Designing a helical minibinder against a bacterial Ig-like domain

The target is a bacterial Ig-like domain-containing protein from an Elusimicrobiota bacterium, and the sequence used may be only one domain of it. The structures here are computed, and so are the outcomes: each effect is a structure prediction model's score for the interface, and no experiment has confirmed any of them.

Target sequence: MPKILEREQFNATQLSVDYPQQGERVISPQYTLRLSAPEGAKNVEVSIDQGDWRCCRQADGHWWYDWSGYDNGEHEIVARIETQEGGKISSEPHEFFVQL

Starting binder sequence: SNSNRGLSEAEAVAELMRLFEEMARTLPPEVVEQFERQFEARAAPGSPREAAEQIMEEIYRYMRAAA

The predicted pose of the binder on its target:
């Protein structure tokens, strides 16, 4: 069994924005984001609408951010985590809508 | 706090489940799923009663805006 296949399955696909789902329409004035990150991650951050990076909290095997104070319309989220080499890995932009 | 004087944790969660059932009859499934996921996200850190109360308030706000 090639080691590369095992490594790629655990590393490349483990950082994601789970909630909101891609294209979801957020309908509340408060929304707790959920993110998944590699096992052992210590710092998961989100940038909302290309804003400042904000730290997420870890609980129950996931990472969370309590989001509020937003307006109607399109929004995007990018997640990132620091690699062991000191670089950063970012998720794809995660687009969704708010309709309050 | 003493805001739970009429409702236990089980009573608050049961009332929320009843609201989810009512919503499922009249609203798109994705709306109900969003509130369900938000309840689970907020209940996990500590207080299902508090999470249920928050989500019920947000459901009522949503339903008033849709009326």
């Amino acid at each position: 069994m090639p080691k590369i296949l095992e490594r790629e399955q655990f590393n490349a696909t483990q950082l994601s924005v789970d909630y909101p789902q891609q294209g979801e329409r957020v309908i509340s004035p408060q929304y707790t984001l959920r993110l998944s990150a590699p096992e052992g991650a210590k710092n998961v951050e989100v940038s909302i609408d290309q804003g400042d990076w904000r730290c997420c909290r870890q609980a129950d095997g996931h990472w969370w951010y309590d989001w509020s104070g937003y307006d109607n319309g399109e929004h995007e989220i990018v997640a990132r985590i620091e690699t062991q080499e000191g670089g950063k890995i970012s998720s794809e932009p995660h687009e969704f809508f708010v309709q309050l | 706090s003493n805001s739970n004087r009429g409702l236990s944790e089980a009573e608050a969660v049961a009332e929320l489940m009843r609201l989810f059932e009512e919503m499922a009859r009249t609203l798109p499934p994705e709306v109900v799923e969003q509130f369900e996921r938000q309840f689970e996200a907020r209940a996990a850190p500590g207080s299902p009663r508090e999470a249920a109360e928050q989500i019920m308030e947000e459901i009522y706000r949503y339903m008033r805006a849709a009326a």

The starting design is a 67-residue helical minibinder that meets the target through its second and third helices. On helix 2, binder Q34 is the busiest residue. It hydrogen-bonds to the target's E24 and to the backbone of R25 and I27, and it packs against I27 and Y31. Binder V31 and F35 also rest on the target's I27. Further along the helix, R37 packs on the target's Y19 and forms a salt bridge with E24, Q38 packs on Y31 and T32 and hydrogen-bonds to the backbone of T32, and A41 sits against T32 and W64. Helix 3 adds E58, which hydrogen-bonds to the target's S28, along with R61 on P29 and Y62 on I27. In each mutant below, several substitutions were made together on the best design so far, called the reference.

1. The first mutant combined F35L and R42K on helix 2 with R61S on helix 3. It scored below the starting design, which remained the reference. F35 had packed on the target's I27, whereas L35 made only slight contact with S28. K42 gained a hydrogen bond to the target's T32, where R42 had merely grazed Q30 and T32. S61 lost the packing on P29, probably because serine is too short to replace arginine there. Binder V31 also came away from I27, although Q34 gained packing on V26, and A44 and P45 gained packing on W64.

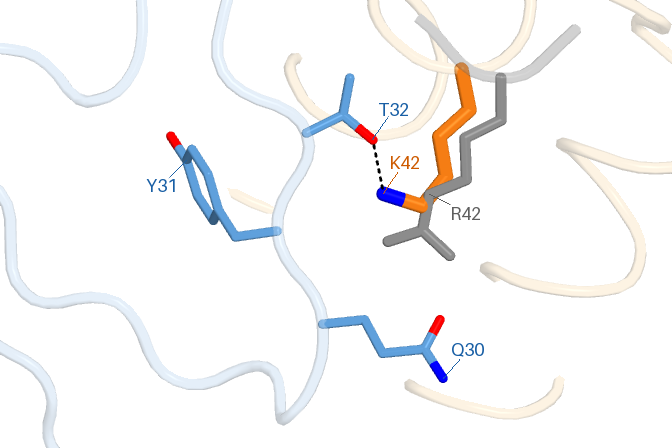
Close-up of R42K near target residues Q30, Y31 and T32, with the old side chain gray, the new one orange and the target's residues blue. In every panel, a dashed line is a polar contact in that particular model; the description keeps to bonds found in a majority of the models.

2. Next came R42P and A44R on helix 2, with E58R on helix 3. This was a far poorer predicted binder, and the reference did not change. The model no longer placed the binder with confidence, so no new contacts can be read. Before the change, R42 and A44 had only light contact with the target, while E58 held a hydrogen bond to S28. One likely factor is P42, since proline tends to disrupt a helix, but the three substitutions cannot be separated.

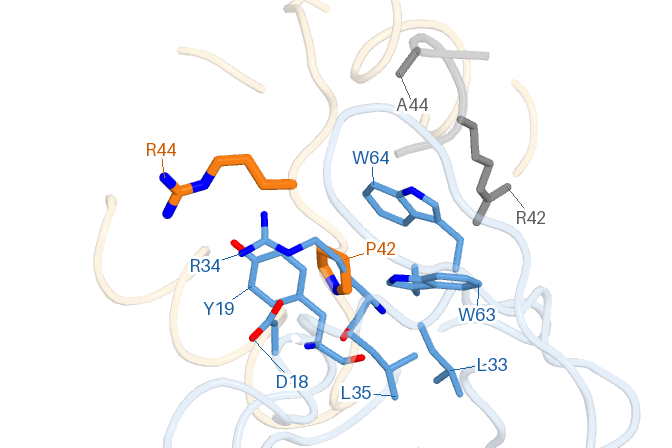
Close-up of R42P and A44R, with the mutant laid onto the earlier design's pose, near target residues Y19, R34, W63 and W64.

3. Q34F, R37A and E58A were then tried together. The mutant ranked far below the reference, which was kept. All three positions had made polar contacts: Q34 with the target's E24 and the backbone of R25 and I27, R37 with E24, and E58 with S28. Neither phenylalanine nor alanine has a side chain that can replace those hydrogen bonds or the salt bridge, which may be why the predicted pose became unreliable.

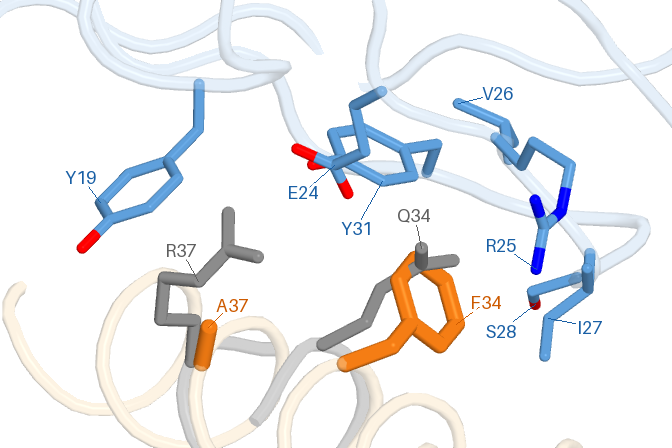
Close-up of Q34F and R37A near target residues Y19, E24, R25, I27 and Y31.

4. This mutant carried M56I and E58D on helix 3 and A67Q in the tail. It scored below the reference and was not carried forward. The contacts do not explain the drop. D58 kept the hydrogen bond to the target's S28 and even gained packing on P29, while positions 56 and 67 had no steady contact with the target before or after.

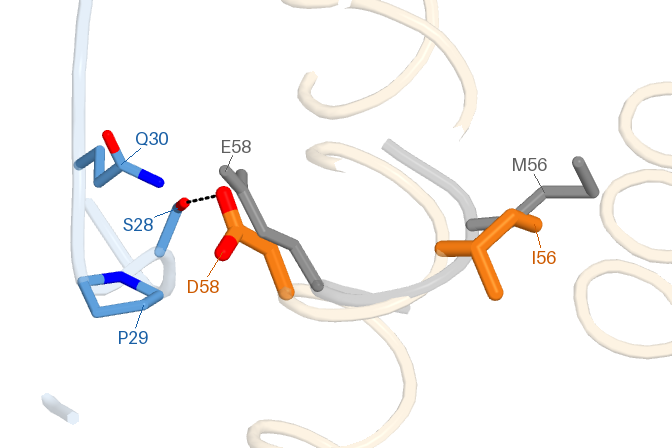
Close-up of E58D and M56I near target residues S28, P29 and Q30.

5. Q34V, R37V and E58T changed the same three positions as the third mutant, with different side chains. The result ranked far lower than the reference, so the starting design still stood. Again the binder could not be placed reliably. Valine is close to glutamine in bulk but cannot hydrogen-bond through its side chain, so the loss of polar contacts to the target's E24 and to the R25 and I27 backbone is a plausible cause. T58 could in principle still bond to S28, but without a dependable pose its effect is unknown.

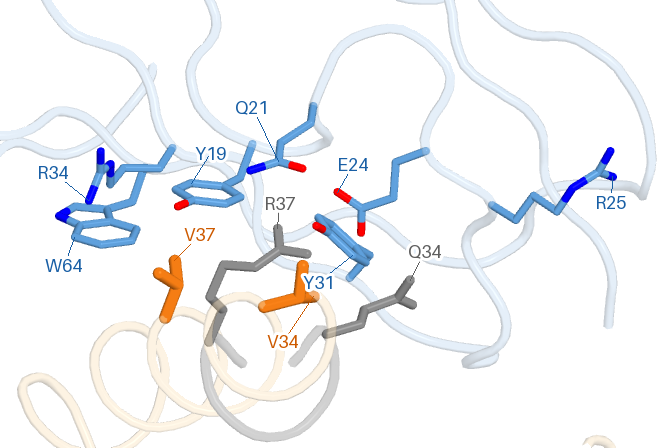
Close-up of Q34V and R37V near target residues Y19, E24, R25 and Y31.

6. The sixth mutant joined R42K, E58Q and R61K. It was a much poorer predicted binder, and the reference held. Some contacts looked sound: K42 hydrogen-bonded to the target's T32, Q58 kept its bond to S28 and packed on it, and A44 gained packing on W64. K61, however, lost R61's packing on P29, perhaps because lysine lacks arginine's flat end group. That one loss seems too small to account for so large a fall.

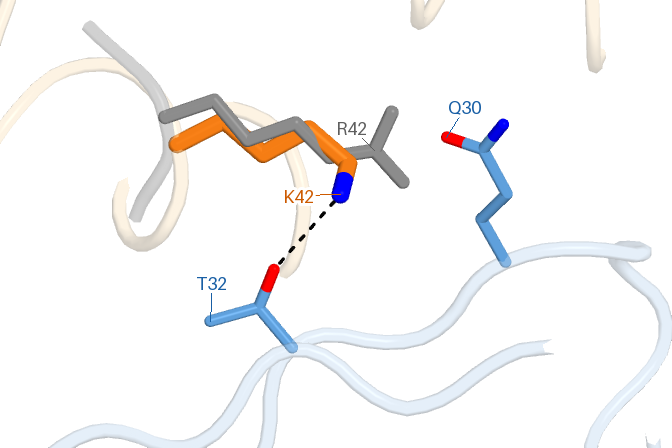
Close-up of R42K near target residues Q30 and T32.

7. F35Y, A41P and R61Y followed. This mutant scored far below the reference and was set aside. F35 had packed on the target's I27, A41 on T32 and W64, and R61 on P29, but the new model gave no trustworthy placement for any of them. The proline at position 41 is the likeliest suspect, since it falls within helix 2, though the two tyrosines may have contributed.

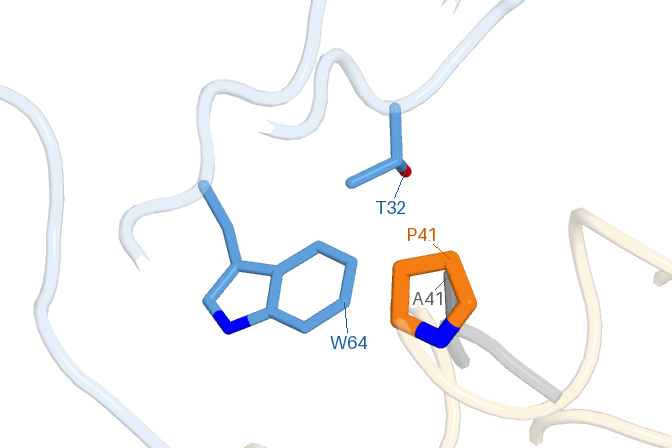
Close-up of A41P near target residues T32 and W64.

8. F35L returned here, now with P45A near the end of helix 2 and A65R on helix 3. The mutant scored above the starting design and became the new reference. This time L35 packed on the target's I27, as F35 had. A45 lightly touched R57, where P45 had made no steady contact. The largest new contact came from R65, which hydrogen-bonded to the backbone of Q99 and L100 and packed on L100, a region A65 had not reached. Arginine's length and polarity probably made that possible. R37 also gained packing on Q21, R42 on Q30 and E58 on P29.

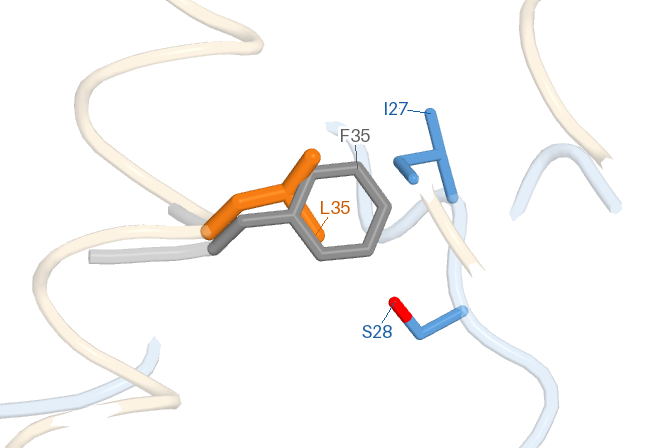
Close-up of F35L near target residues I27 and S28.

9. On the new reference, Q34I, E58Q and R65K were combined. The mutant ranked far lower, and the reference stayed in place. Q34 had bonded to the target's E24 and to the backbone of R25 and I27, E58 had held S28, and R65 had reached Q99 and L100. None of these contacts could be confirmed in the new model. Isoleucine cannot form Q34's side-chain hydrogen bonds, which fits the result, but the other two changes may also have mattered.

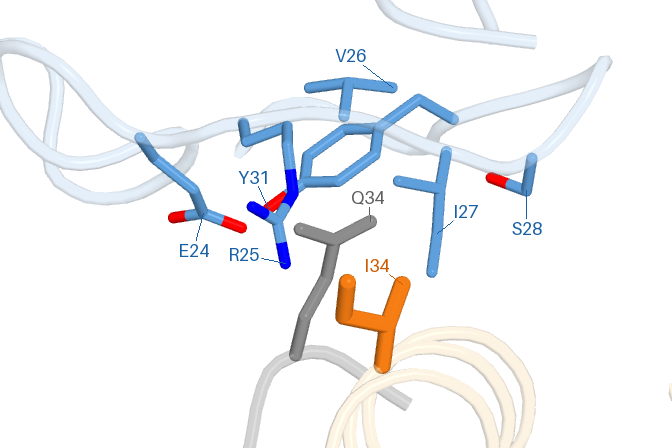
Close-up of Q34I near target residues E24, R25, I27 and Y31.

10. L35M, A45I and E58D were introduced together. This was a better predicted binder than the reference and replaced it. M35 kept the packing on the target's I27. I45 packed on R57 and W64, where A45 had only brushed R57, and its larger nonpolar surface probably helps there. D58 kept the hydrogen bond to S28 but no longer packed on P29. R65 added packing on Q99, while R42 lost its packing on Q30.

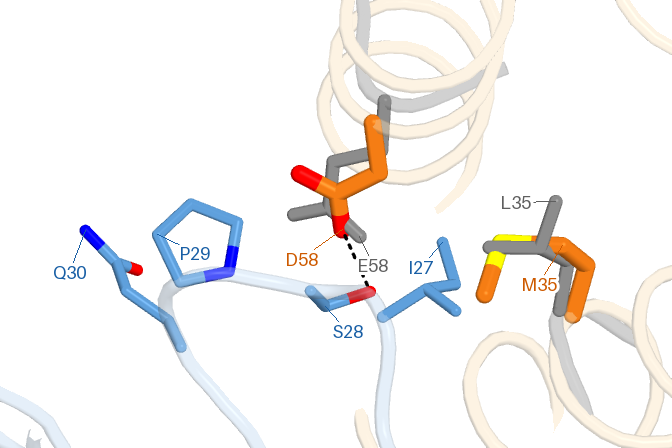
Close-up of E58D and L35M near target residues I27, S28, P29 and Q30.

11. M35L, A43S and I55T made up the next mutant. It scored level with the reference, which was retained. L35 packed on the target's I27 just as M35 had, as might be expected of two flexible nonpolar side chains of similar size. Positions 43 and 55 had no steady target contact in either version. The only recorded loss was R65's packing on Q99.

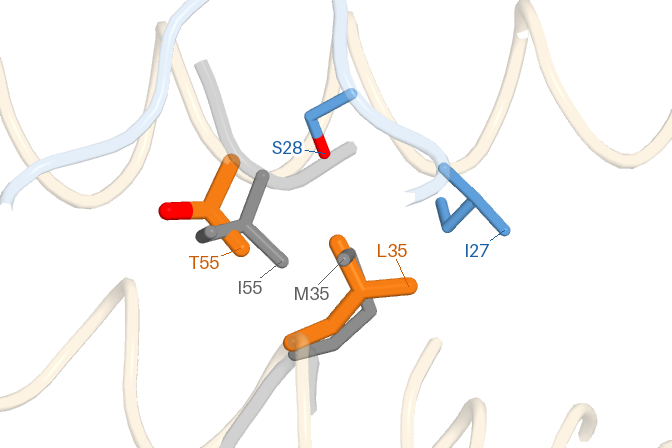
Close-up of M35L and I55T near target residues I27 and S28.

12. M35S, A44G and R65A each put a smaller side chain on the binder. The mutant ranked far below the reference, which carried on unchanged. S35 lost the packing on the target's I27, G44 kept only a faint touch on D60 and none on W64, and A65 lost every contact with Q99 and L100. The shared cause may be simple loss of size. D58 also lost its hydrogen bond to S28, and R42 exchanged its bond to the Q30 backbone for one to T32.

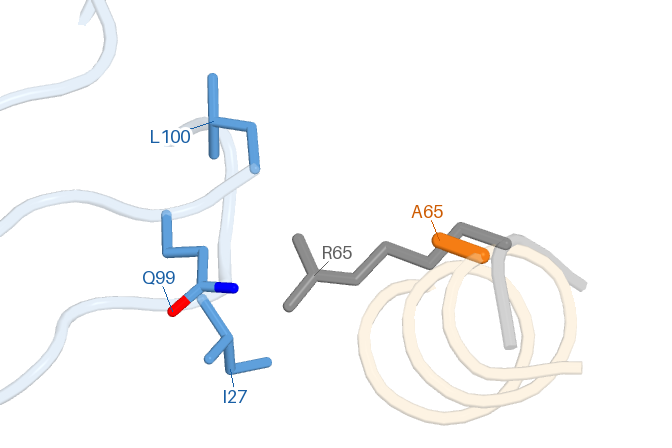
Close-up of R65A near target residues I27, Q99 and L100.

13. Q34N, E40K and R42S all fell on helix 2. The outcome was a far poorer predicted binder, and the reference survived. E40 had hydrogen-bonded to the target's Y19 and formed a salt bridge with R34, so K40 would bring a positive charge toward another positive charge. N34 is still polar but shorter than glutamine, and S42 is too short to stand in for R42, which had bonded to the Q30 backbone. The pose was uncertain, so the blame cannot be divided.

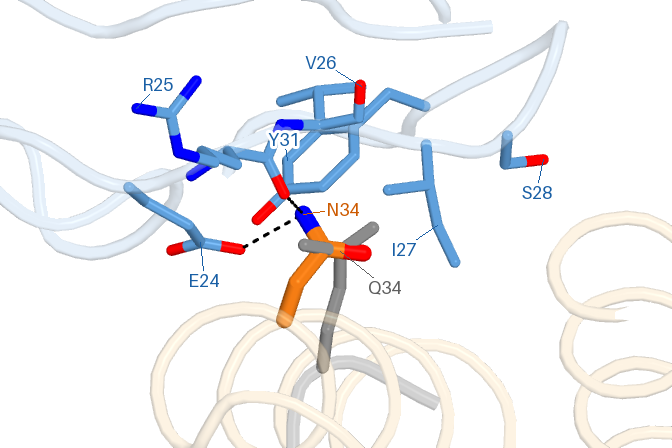
Close-up of Q34N near target residues E24, R25, I27 and Y31.

14. I45P, D58E and R65A came next. The mutant scored below the reference and was dropped. E58 made more contacts than D58, bonding to the target's S28 and Q30 and packing on S28 and P29. Against that, P45 lost I45's packing on W64 and barely met R57, and A65 lost Q99 and L100 altogether, having neither the length nor the polar group to reach them. R42 gained packing on Q30, while R61 left P29.

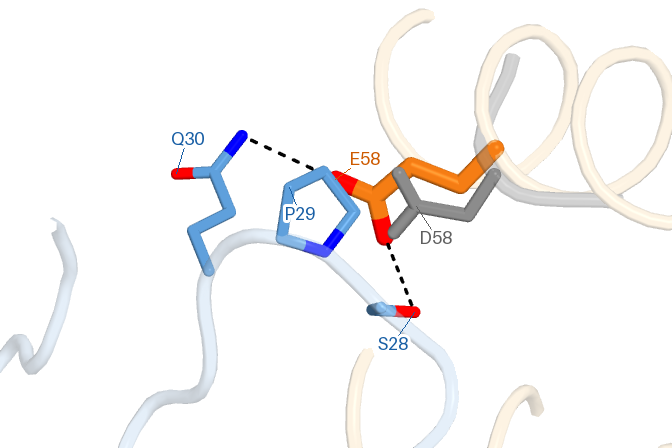
Close-up of D58E near target residues S28, P29 and Q30.

15. I45A, R61F and R65A were then combined. This mutant ranked far lower than the reference, which remained in use. A45 kept packing on the target's W64 and made a hydrogen bond to R57 through its own backbone, but its side chain no longer packed on R57. F61 packed on P29 and also on L100. A65 lost all of R65's contacts with Q99 and L100, and F61's new packing may not make up for those lost hydrogen bonds. D58 also lost its bond to S28, and Q34 its packing on V26.

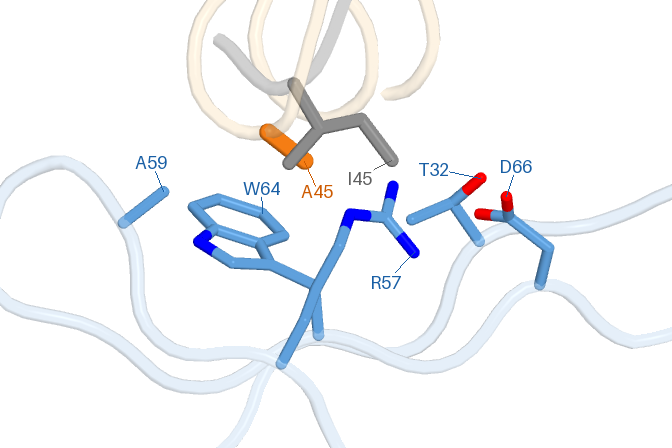
Close-up of I45A near target residues T32, R57, A59 and W64.

16. R37N, R42I and R65K replaced three arginines. The mutant was about even with the reference, which was kept. N37 hydrogen-bonded to the target's Y19 and packed on it, though it lost Q21, which E33 then picked up. I42 gave up R42's bond to the Q30 backbone and only skimmed T32. K65 still bonded to the L100 backbone and packed on L100, presumably because lysine is also long and positively charged. Q38 lost its packing on T32.

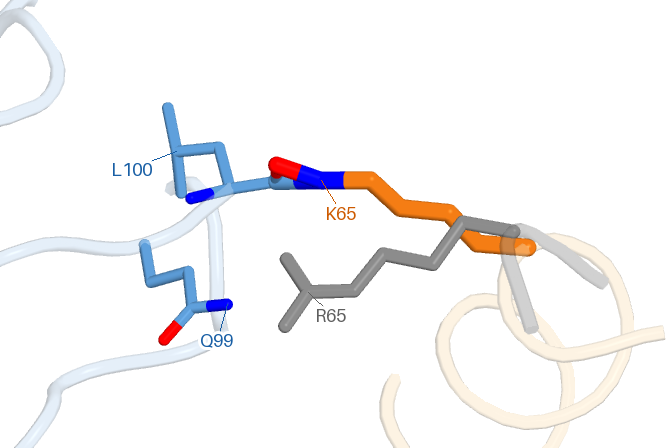
Close-up of R65K, with the old binder laid onto the new pose, near target residues Q99 and L100.

17. Q38M, A44Y and I45V gathered at the middle and end of helix 2. The mutant fell far below the reference, which stayed. M38 still packed on the target's Y31 and T32 but lost the hydrogen bond to the T32 backbone, which its nonpolar side chain cannot make. Y44 bonded to D60 and packed on it but left W64, and V45 kept R57 but also left W64. V31 gained I27, while Q34 lost packing on E24 and R37 on Q21.

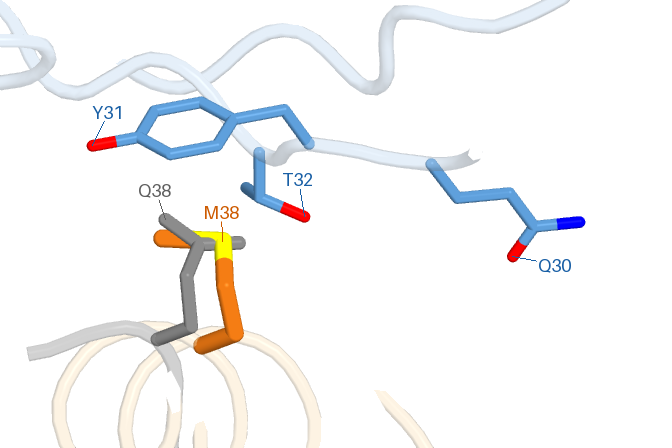
Close-up of Q38M near target residues Q30, Y31 and T32.

18. A41L, A44R and R61E were tested together. The mutant ranked lower than the reference and was not adopted. L41 packed on the target's Y19 and W64 but left T32. R44 formed a salt bridge with D60 but also came close to R34, and that repulsion may have offset the gain. E61 still packed on P29. Elsewhere, V31 gained I27, Q34 bonded to the S28 backbone but lost packing on E24, M35 moved from I27 to S28, and R37 lost Q21.

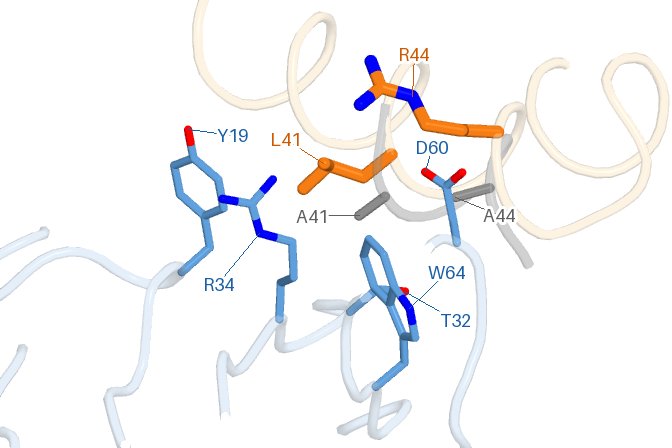
Close-up of A41L and A44R near target residues Y19, R34, D60 and W64.

19. A41S, D58N and R65D were the substitutions in this mutant. It was a poorer predicted binder than the reference. S41 kept the target's W64 but lost T32. N58 packed on S28 and bonded to Q30 instead of S28. D65 made no steady contact with Q99 or L100, perhaps because it is too short to reach them. V31 gained packing on I27 and I45 on A59, without reversing the result.

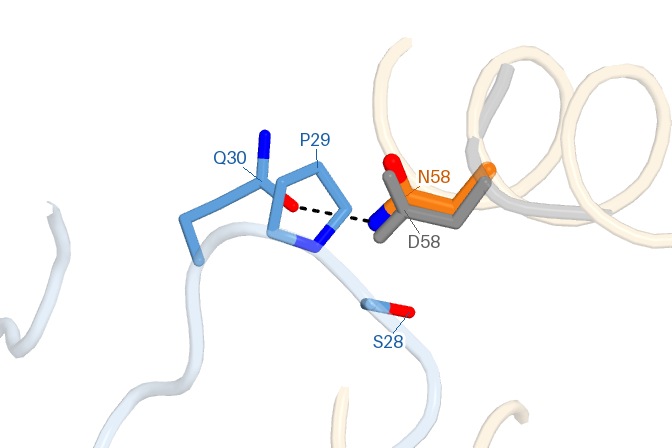
Close-up of D58N near target residues S28, P29 and Q30.

The overall best is therefore the L35M/A45I/E58D mutant, which also carries A65R from the earlier improvement. It differs from the starting design by F35M, P45I, E58D and A65R, and it ranks far higher, with a confidently predicted interface.

Final binder sequence: SNSNRGLSEAEAVAELMRLFEEMARTLPPEVVEQMERQFEARAAIGSPREAAEQIMEDIYRYMRRAA

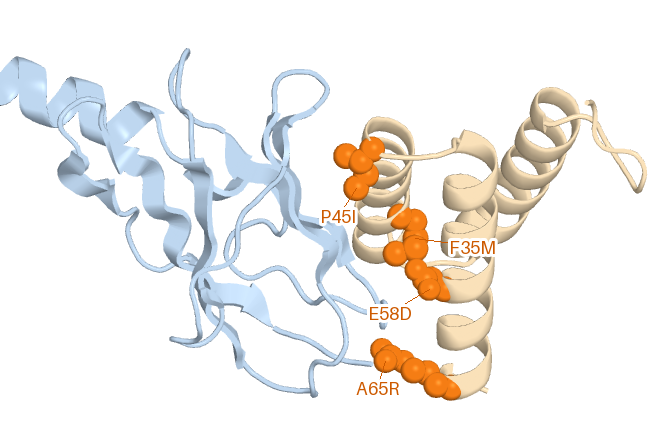
The whole final complex, with the target pale blue, the binder pale orange, and the side chains that differ from the start shown as orange spheres.

What this target wants from a binder, as far as the predictions show, is a helix with a polar center and nonpolar contacts on either side, plus a second helix that reaches the target's far loop. Binder position 34 favors glutamine, which serves E24 and the backbone of R25 and I27. Phenylalanine, valine, isoleucine and asparagine all appeared in mutants that fell far, though never alone. Position 38 also seems to favor glutamine, for T32. Position 40 suits an acid facing the target's R34, although its one replacement was tested alongside others.

Position 35 needs a flexible nonpolar side chain against I27: methionine and leucine looked equivalent, while serine lost the contact. Position 45 favors isoleucine over R57 and W64, and proline, alanine and valine there all came with lower ranks. Alanine remains the best choice seen at 41 and 44, where the larger side chains tried brought no gain.

On the other helix, position 65 favors a long, positively charged side chain for Q99 and L100. Arginine came in with an improvement, lysine was tolerated in one mutant, and alanine and aspartate lost the contact. Position 58 favors an acid near S28, but the choice between aspartate and glutamate is unsettled, because each appeared in losing mutants. Arginine at 61 is a reasonable default on P29, while 37 and 42 look more forgiving, since asparagine and isoleucine there cost nothing measurable in the model when combined with R65K.

The predictions advise against proline within the contacting helix, nonpolar replacements for Q34, and positive charge placed near R34. Because every mutant combined several substitutions, these remain preferences, not proven rules.